Designing a minibinder against small ribosomal subunit protein uS4

The binder covers a long stretch of bacterial small ribosomal subunit protein uS4, where two hydrophobic patches flank a group of positively charged arginines. It is a 93-residue minibinder that lays its second and third helices across this surface. All structures and outcomes described here are a model's predictions, plausible but untested by experiment.

Target sequence: MYGLLEKQFRGYFEKADQKKGITGTNLLLYLERRLDNMIYRLGFANSRNEARQLIRHNHFSVNGKKVNIPSYLVNVGDVIEIAEASRGNNKIVEAMETVARRGIPQWLELEQENFRGKVKMFPAREELTMPIQEQLVVELYSK

Starting binder: QDLAELEAALRAAVDADDEDAFIDALQEQMDDTYDDIDELQAQLREAAKAGDKKGAKETLKKLRIRIKKLKNQLKIAERLLKEMHELRRRRHQ

Backbone model:
Amino acid sequence: MYGLLEKQFRGYFEKADQKKGITGTNLLLYLERRLDNMIYRLGFANSRNEARQLIRHNHFSVNGKKVNIPSYLVNVGDVIEIAEASRGNNKIVEAMETVARRGIPQWLELEQENFRGKVKMFPAREELTMPIQEQLVVELYSK
Amino acid sequence: QDLAELEAALRAAVDADDEDAFIDALQEQMDDTYDDIDELQAQLREAAKAGDKKGAKETLKKLRIRIKKLKNQLKIAERLLKEMHELRRRRHQ
């Protein structure tokens, strides 16, 4: 997995950004890759701020290892899980009950019954800078 | 939060050559904007399901304002990030 997939992934997003550190073109992807954002996107927290607090209290693991750093950068293929002892946590349960209202982005996979999510791919820049579902509005007005 | 406050915080991080402070300041302000966008998108989906054209139109106006704010935040951040990297390059010469 690390060999081919990681190389393709790095090549896809980092060809313009060959230096370590943050670049202008990687800035959006860097922010999206943070664990606190992923916990929020997967529906395990109702806000990114709440996600940071839950992460710092060791409620989650990445690839089987607990991670309590909100700025931890996930990679394609990473599996994010709610710790077994935390699956009854009121804030997490409440978030999971309401995630259907927001929906899950296409680049993530949620296995809610198994209390885990997976990073399928990274989103394109325009998916992050133009998040309007205008097609729904157009269809509504054209009916 | 005000775009001027964001720029001041990011510029302070640039002056201190502190990339972590830069990212933290940016994320703090963008989190609020993204949270607003996510809520407005949910409201838009609800209005569309209900056939509420008036509600959808009002929600879309609010959503466009927040997306413009997000784009302005990113424009400021990208400009100042380039300045930070240029200052780092000059220090290595």
């Amino acid at each position: 997995m690390y060999g081919l997939l990681e190389k393709q992934f790095r090549g896809y997003f980092e060809k313009a950004d060959q230096k370590k550190g943050i670049t202008g073109t990687n800035l959006l992807l860097y922010l999206e890759r943070r664990l606190d954002n992923m916990i929020y996107r997967l529906g395990f927290a109702n806000s990114r701020n709440e996600a940071r607090q839950l992460i710092r209290h060791n409620h989650f693991s990445v690839n089987g290892k607990k991670v309590n750093i909100p700025s931890y950068l996930v990679n394609v293929g990473d599996v994010i899980e709610i710790a077994e002892a935390s699956r009854g946590n009121n804030k997490i349960v409440e978030a999971m009950e309401t995630v259907a209202r927001r929906g899950i982005p296409q680049w993530l996979e949620l296995e809610q019954e198994n209390f885990r999510g997976k990073v399928k791919m990274f989103p394109a820049r325009e998916e992050l800078t133009m998040p309007i579902q205008e097609q729904l509005v157009v269809e509504l007005y054209s009916k | 939060q005000d775009l001027a406050e964001l720029e001041a915080a990011l510029r302070a991080a640039v002056d201190a050559d502190d990339e972590d402070a830069f990212i933290d300041a940016l994320q703090e302000q963008m989190d609020d904007t993204y949270d607003d966008i996510d809520e407005l998108q949910a409201q838009l989906r609800e209005a569309a399901k209900a056939g509420d054209k008036k509600g959808a139109k009002e929600t879309l106006k609010k959503l466009r304002i927040r997306i413009k704010k997000l784009k302005n935040q990113l424009k400021i951040a990208e400009r100042l990030l380039k300045e930070m990297h240029e200052l780092r390059r000059r220090r290595h010469q």

Each trial alters the working design, meaning the best binder so far, and replacements are carried forward only if they improve on it.

1. Is binding to the target worse or better with Asp38Glu, in the second helix? Worse, the model predicts. The aspartate forms a salt bridge with target Arg41 and both touches and hydrogen-bonds to target Tyr40. With glutamate, the binder cannot be placed reliably. Since the charge is the same, the extra length probably fits this site poorly.

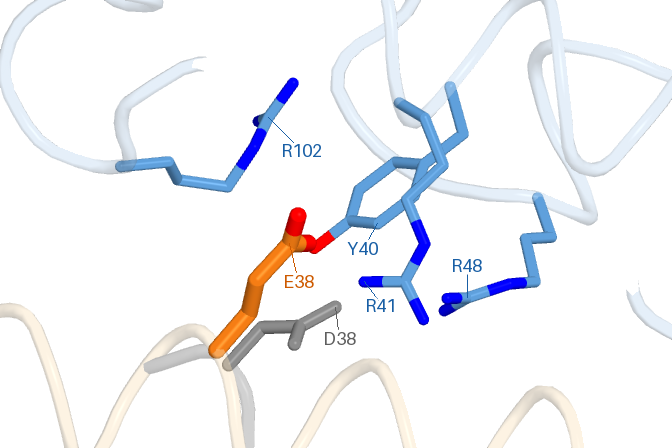
Asp38Glu overlaid on the earlier pose, with the old side chain gray, the new one orange, and target Tyr40, Arg41, Arg48 and Arg102 blue. In every panel, a dashed line is a polar contact in that particular model; the text follows the consensus of the predictions, so the two can differ.

2. Can you tell whether Glu39Arg compromises binding? Yes, predicted binding is compromised. The glutamate pairs with target Arg101, whereas the arginine finds no lasting partner. Binder Ala42 also loses its contact with Arg101, and binder Glu46 its salt bridge. Losing an acid beside this positive residue is a likely cause.

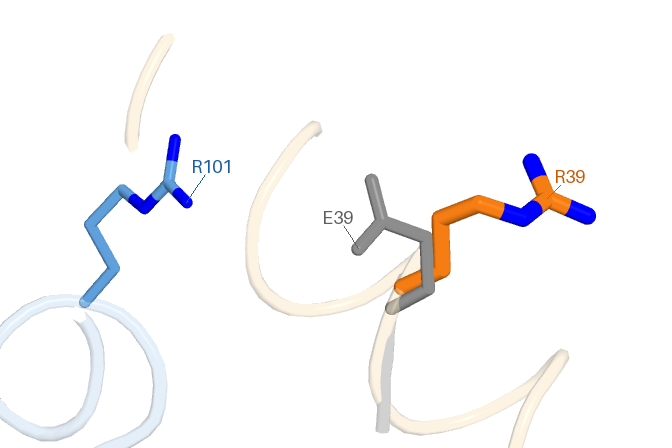
Glu39Arg, shown with target Arg101.

3. Does Glu39Phe disrupt the binder's association with the target? Yes, the modelled association is weaker. Phenylalanine makes no stable contact, and salt bridges disappear from binder positions 39 and 46 to target Arg101, and from binder Asp35 to target Arg48. Because a neutral residue also does harm, charge repulsion alone seems insufficient to explain this position.

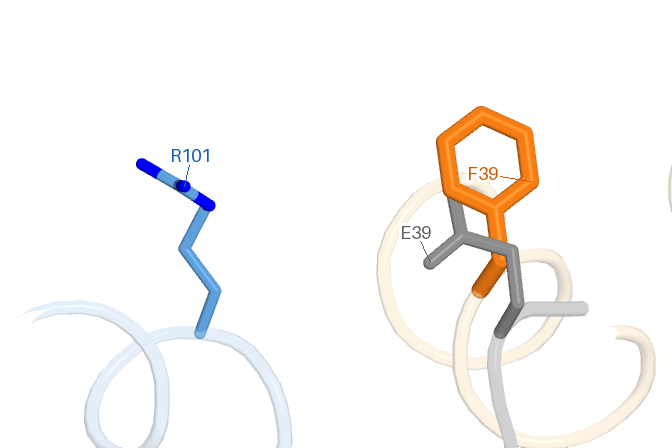
Glu39Phe, shown with target Arg101.

4. Is binding worse or better with Ile23Phe, early in the second helix? Neither; it is predicted to be about the same. Isoleucine rests against target Tyr30 and Leu31, while the ring meets target Leu27 instead. Elsewhere, binder Glu78 gives up its salt bridge to target Arg125 and touches target Thr23. One hydrophobic contact appears to substitute for another, and Ile23 stays.

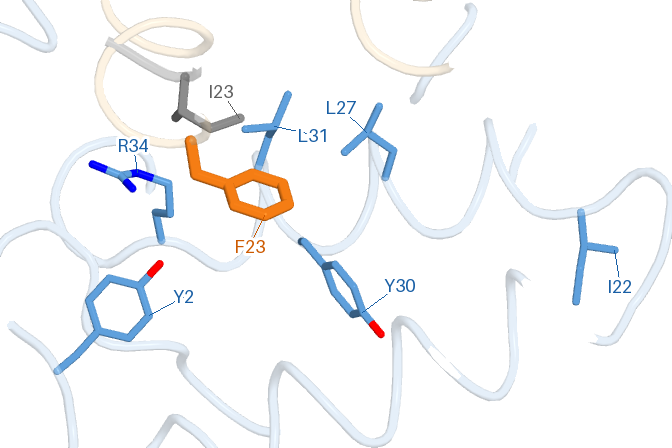
Ile23Phe among target residues including Leu27, Tyr30 and Leu31.

5. Would you say Ile23Gln compromises binding? Yes, binding is expected to weaken. Glutamine gives up the contacts with target Tyr30 and Leu31 and only grazes target Phe9. Its polar amide is probably a poor match for this oily patch.

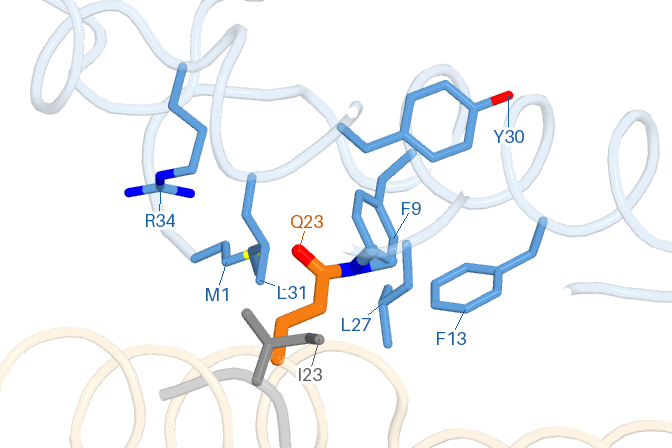
Ile23Gln among target residues including Phe9, Tyr30 and Leu31.

6. Do Leu60Glu and Leu81Tyr, both in the third helix, disrupt association? Yes, according to the model. Leu60 sits against target Val137, which glutamate hardly reaches, and position 81 moves from target Thr23 to Leu27. The binder shifts, and its Asp24 takes over from its Asp31 in pairing with target Arg52. A charge on a hydrophobic patch may be costly, but the two replacements cannot be judged separately.

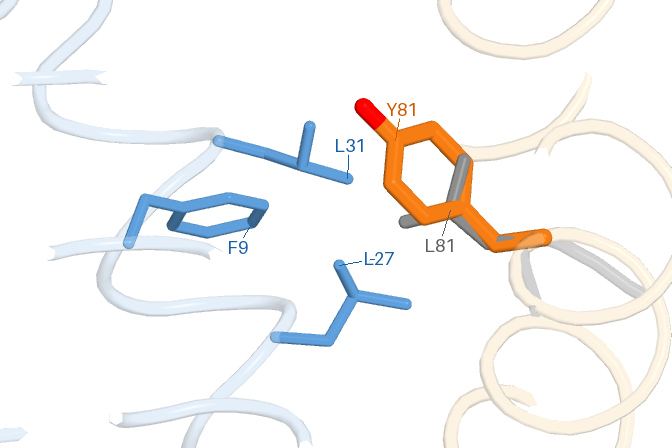
Leu81Tyr with target Phe9, Leu27 and Leu31, the old binder overlaid on the new pose.

7. Is binding worse or better with Glu46Val, in the second helix? The prediction is worse. Glutamate lies against target Arg101 and forms a salt bridge with it, while the valine variant has no dependable placement. As at position 39, the negative charge seems to matter.

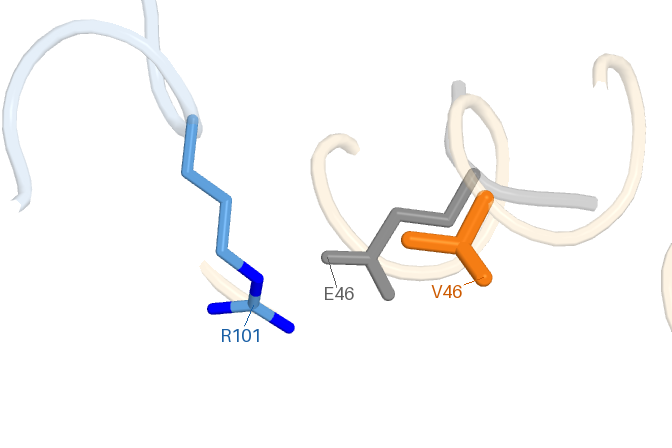
Glu46Val overlaid on the earlier pose, with target Arg101.

8. Can you tell whether Arg45Leu and Lys53Glu together compromise binding? Yes, predicted binding is severely compromised. Arg45, in the second helix, hydrogen-bonds to the backbone of target Arg101 and Arg102, and Lys53, in the third, to that of target Lys143. Neither new side chain can donate such bonds, which may be why no trustworthy pose emerges. Either replacement, or both, could be responsible.

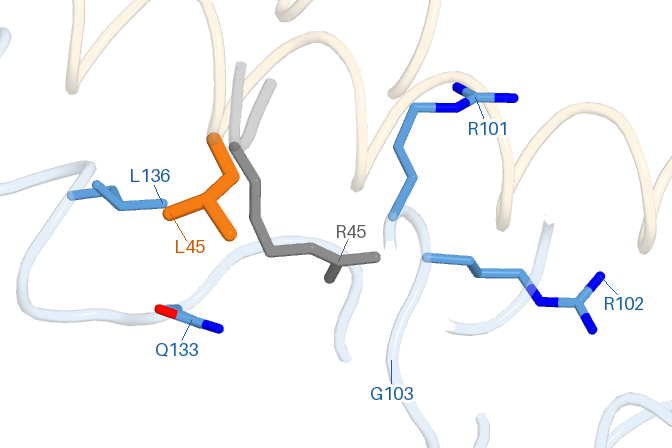
Arg45Leu with target Arg101, Arg102, Gly103, Gln133 and Leu136.

9. Do Tyr34Glu in the second helix and Lys57Phe in the third disrupt association? Yes, the computed association weakens. Glu34 forms a salt bridge with target Arg48, where tyrosine simply rested, and Phe57 settles against target Tyr141, which lysine only brushed. Yet the binder shifts, losing contacts from its Gln27 to target Arg34 and Asp36 and from its Asp31 to target Arg52. Attractive local contacts can apparently come at the expense of the overall fit.

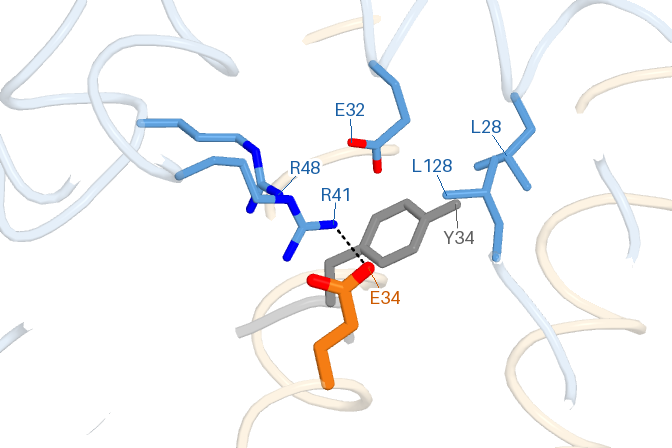
Tyr34Glu with target Leu28, Glu32, Arg41, Arg48 and Leu128.

10. Is binding worse or better with Tyr34Met? Better, the model predicts, and Met34 joins the working design. Both side chains lean on target Arg48, so the contacts do not explain the gain. Flexible methionine may fit more easily along the nonpolar stem of the arginine.

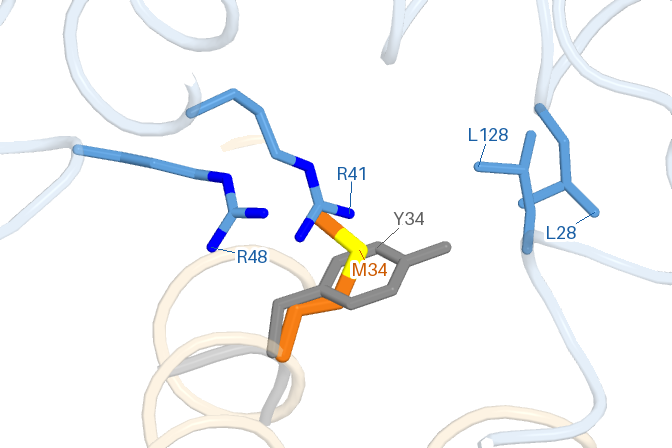
Tyr34Met with target Leu28, Arg41, Arg48 and Leu128.

11. Would you say Ala42Arg, in the second helix, compromises binding? No, predicted binding is essentially intact. Alanine touches target Arg101, while arginine holds no lasting contact. The binder shifts, its Gln27 letting go of target Arg34 and its Asp20 gaining a salt bridge to target Arg52. These changes may roughly cancel, and Ala42 stays.

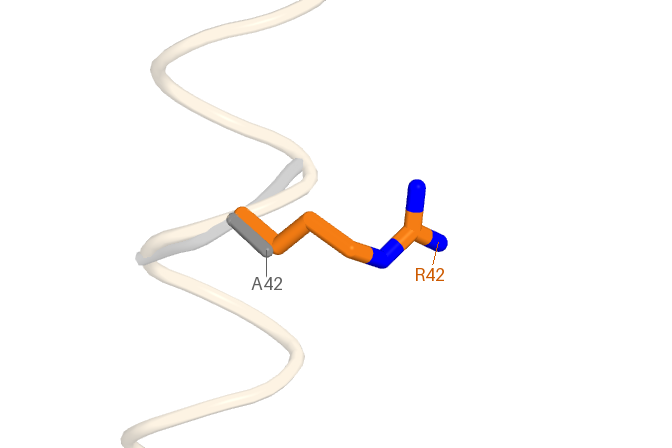
Ala42Arg with the old binder overlaid on the new pose and no target residue near enough to draw.

12. Do Ile23Ala and Leu44Glu, both in the second helix, disrupt association? Yes, the modelled association is greatly disrupted. In the working design, Ile23 touches target Ile22 and Tyr30, while Leu44 has no consistent target partner. The variant cannot be positioned with confidence. Lost hydrophobic bulk at 23 is a plausible cause, though the new charge at 44 may also contribute.

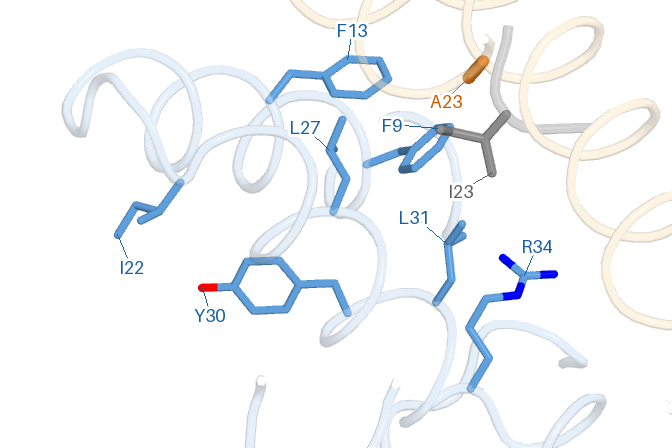
Ile23Ala among target residues including Ile22, Tyr30 and Leu31.

13. Is binding worse or better with Gln27Ala, in the second helix? It is predicted to be far better, and Ala27 is carried forward. Glutamine touches and hydrogen-bonds to target Arg34. Alanine keeps the contact without the bond, and binder Asp24 gains a salt bridge to that same arginine, although binder Asp31 slips off target Arg48. The smaller side chain may make room for the new charged pair.

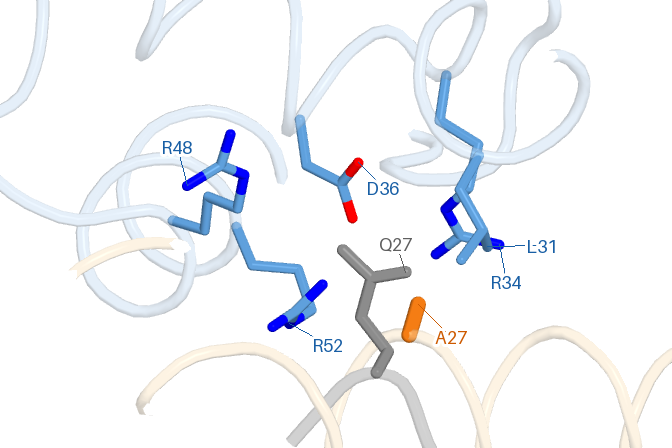
Gln27Ala with target Leu31, Arg34, Asp36, Arg48 and Arg52.

14. Can you tell whether Asp35Glu and Ala48Val, both in the second helix, compromise binding? They don't; they are predicted to strengthen it, and both enter the working design. Glu35 keeps the aspartate's contact with target Ser47 and its salt bridge and backbone hydrogen bond to target Arg48, while adding packing against target Tyr40 and Arg48. Binder Val48 reaches target Leu136 and Glu139, where alanine had no regular contact. Both larger side chains may fill spare space, but neither can be credited alone.

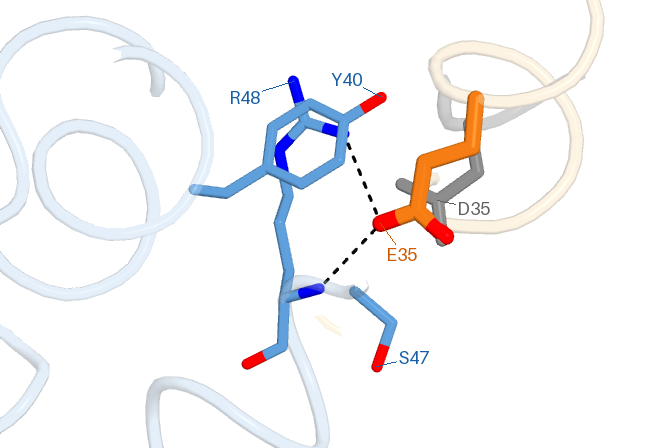
Asp35Glu with target Tyr40, Ser47 and Arg48.

15. Do Asp38Ser in the second helix and Ala56Ile in the third disrupt association? Yes, it is expected to be far weaker. Serine loses the aspartate's hold on target Tyr40, Arg41 and Arg102, and isoleucine loses the alanine's contact with target Leu140. The binder shifts, breaking the salt bridge from its Asp24 to target Arg34. This fits the earlier sensitivity of position 38, although crowding at 56 could also contribute.

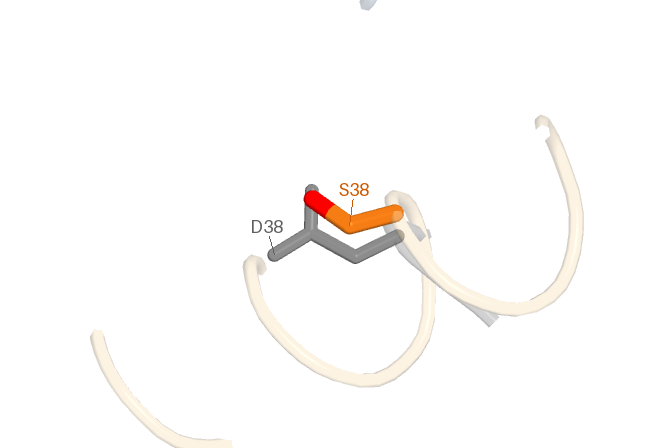
Asp38Ser with the old binder overlaid on the new pose and no target residue near enough to draw.

16. Is binding worse or better with Leu81Ala, in the third helix? Neither; the prediction is about unchanged. Leucine touches target Phe13 and Leu27, and alanine keeps only Phe13. New contacts from binder Phe22 and Met84 to target Phe13, and from binder Glu19 to target Tyr12, may compensate. Leu81 stays.

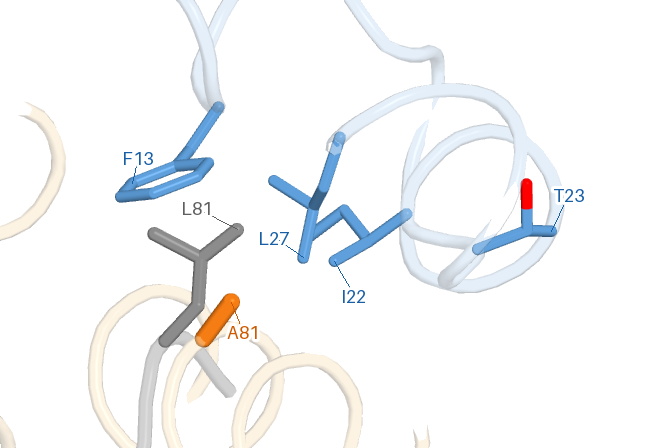
Leu81Ala with target Phe13, Ile22, Thr23 and Leu27.

The best design overall comes from trial 14 and carries Gln27Ala, Tyr34Met, Asp35Glu and Ala48Val. Its interface is modelled with confidence, and it is predicted to bind far better than the starting binder.

Final binder: QDLAELEAALRAAVDADDEDAFIDALAEQMDDTMEDIDELQAQLREAVKAGDKKGAKETLKKLRIRIKKLKNQLKIAERLLKEMHELRRRRHQ

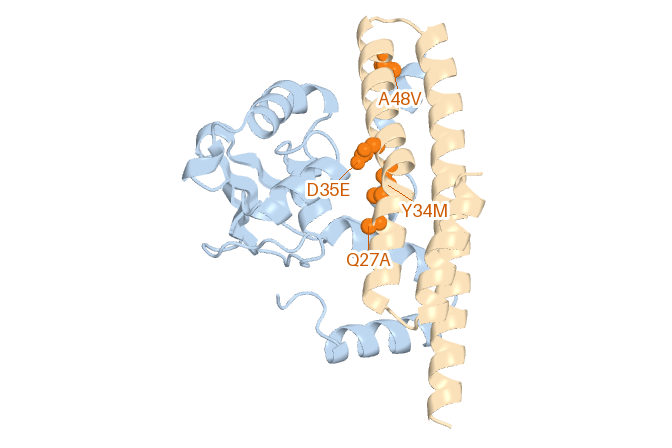
The whole final complex, with the target pale blue, the binder pale orange, and the side chains that differ from the start as orange spheres.

Against this target, the predictions favor acids along the binder's second helix, facing the arginines. Binder Asp38 pairs with target Arg41 and hydrogen-bonds to target Tyr40, while binder Glu39 and Glu46 share target Arg101. Binder Asp24, Asp31 and Glu35 pair with target Arg34, Arg52 and Arg48, respectively. Among these acids, the favored design has a small alanine at 27, a flexible methionine at 34, and an arginine at 45 that hydrogen-bonds to the target's backbone.

On either side, the predictions favor nonpolar side chains. Binder Ile23, Leu26 and Met30 cover target Tyr30 and Leu31, with phenylalanine tolerated at 23 and alanine at 81. Binder Ile37, Val48, Ala56, Leu60, Leu63 and Ile67 cover the patch from target Pro131 to Leu140, though none of these is tested alone.

The predictions argue against lengthening binder Asp38, removing the acids at 39 or 46, or making position 23 polar. With less certainty, since the evidence comes from paired replacements, they also discourage removing the hydrogen-bond donors at 45 and 53, putting acids at 34, 44 or 60, and enlarging Ala56.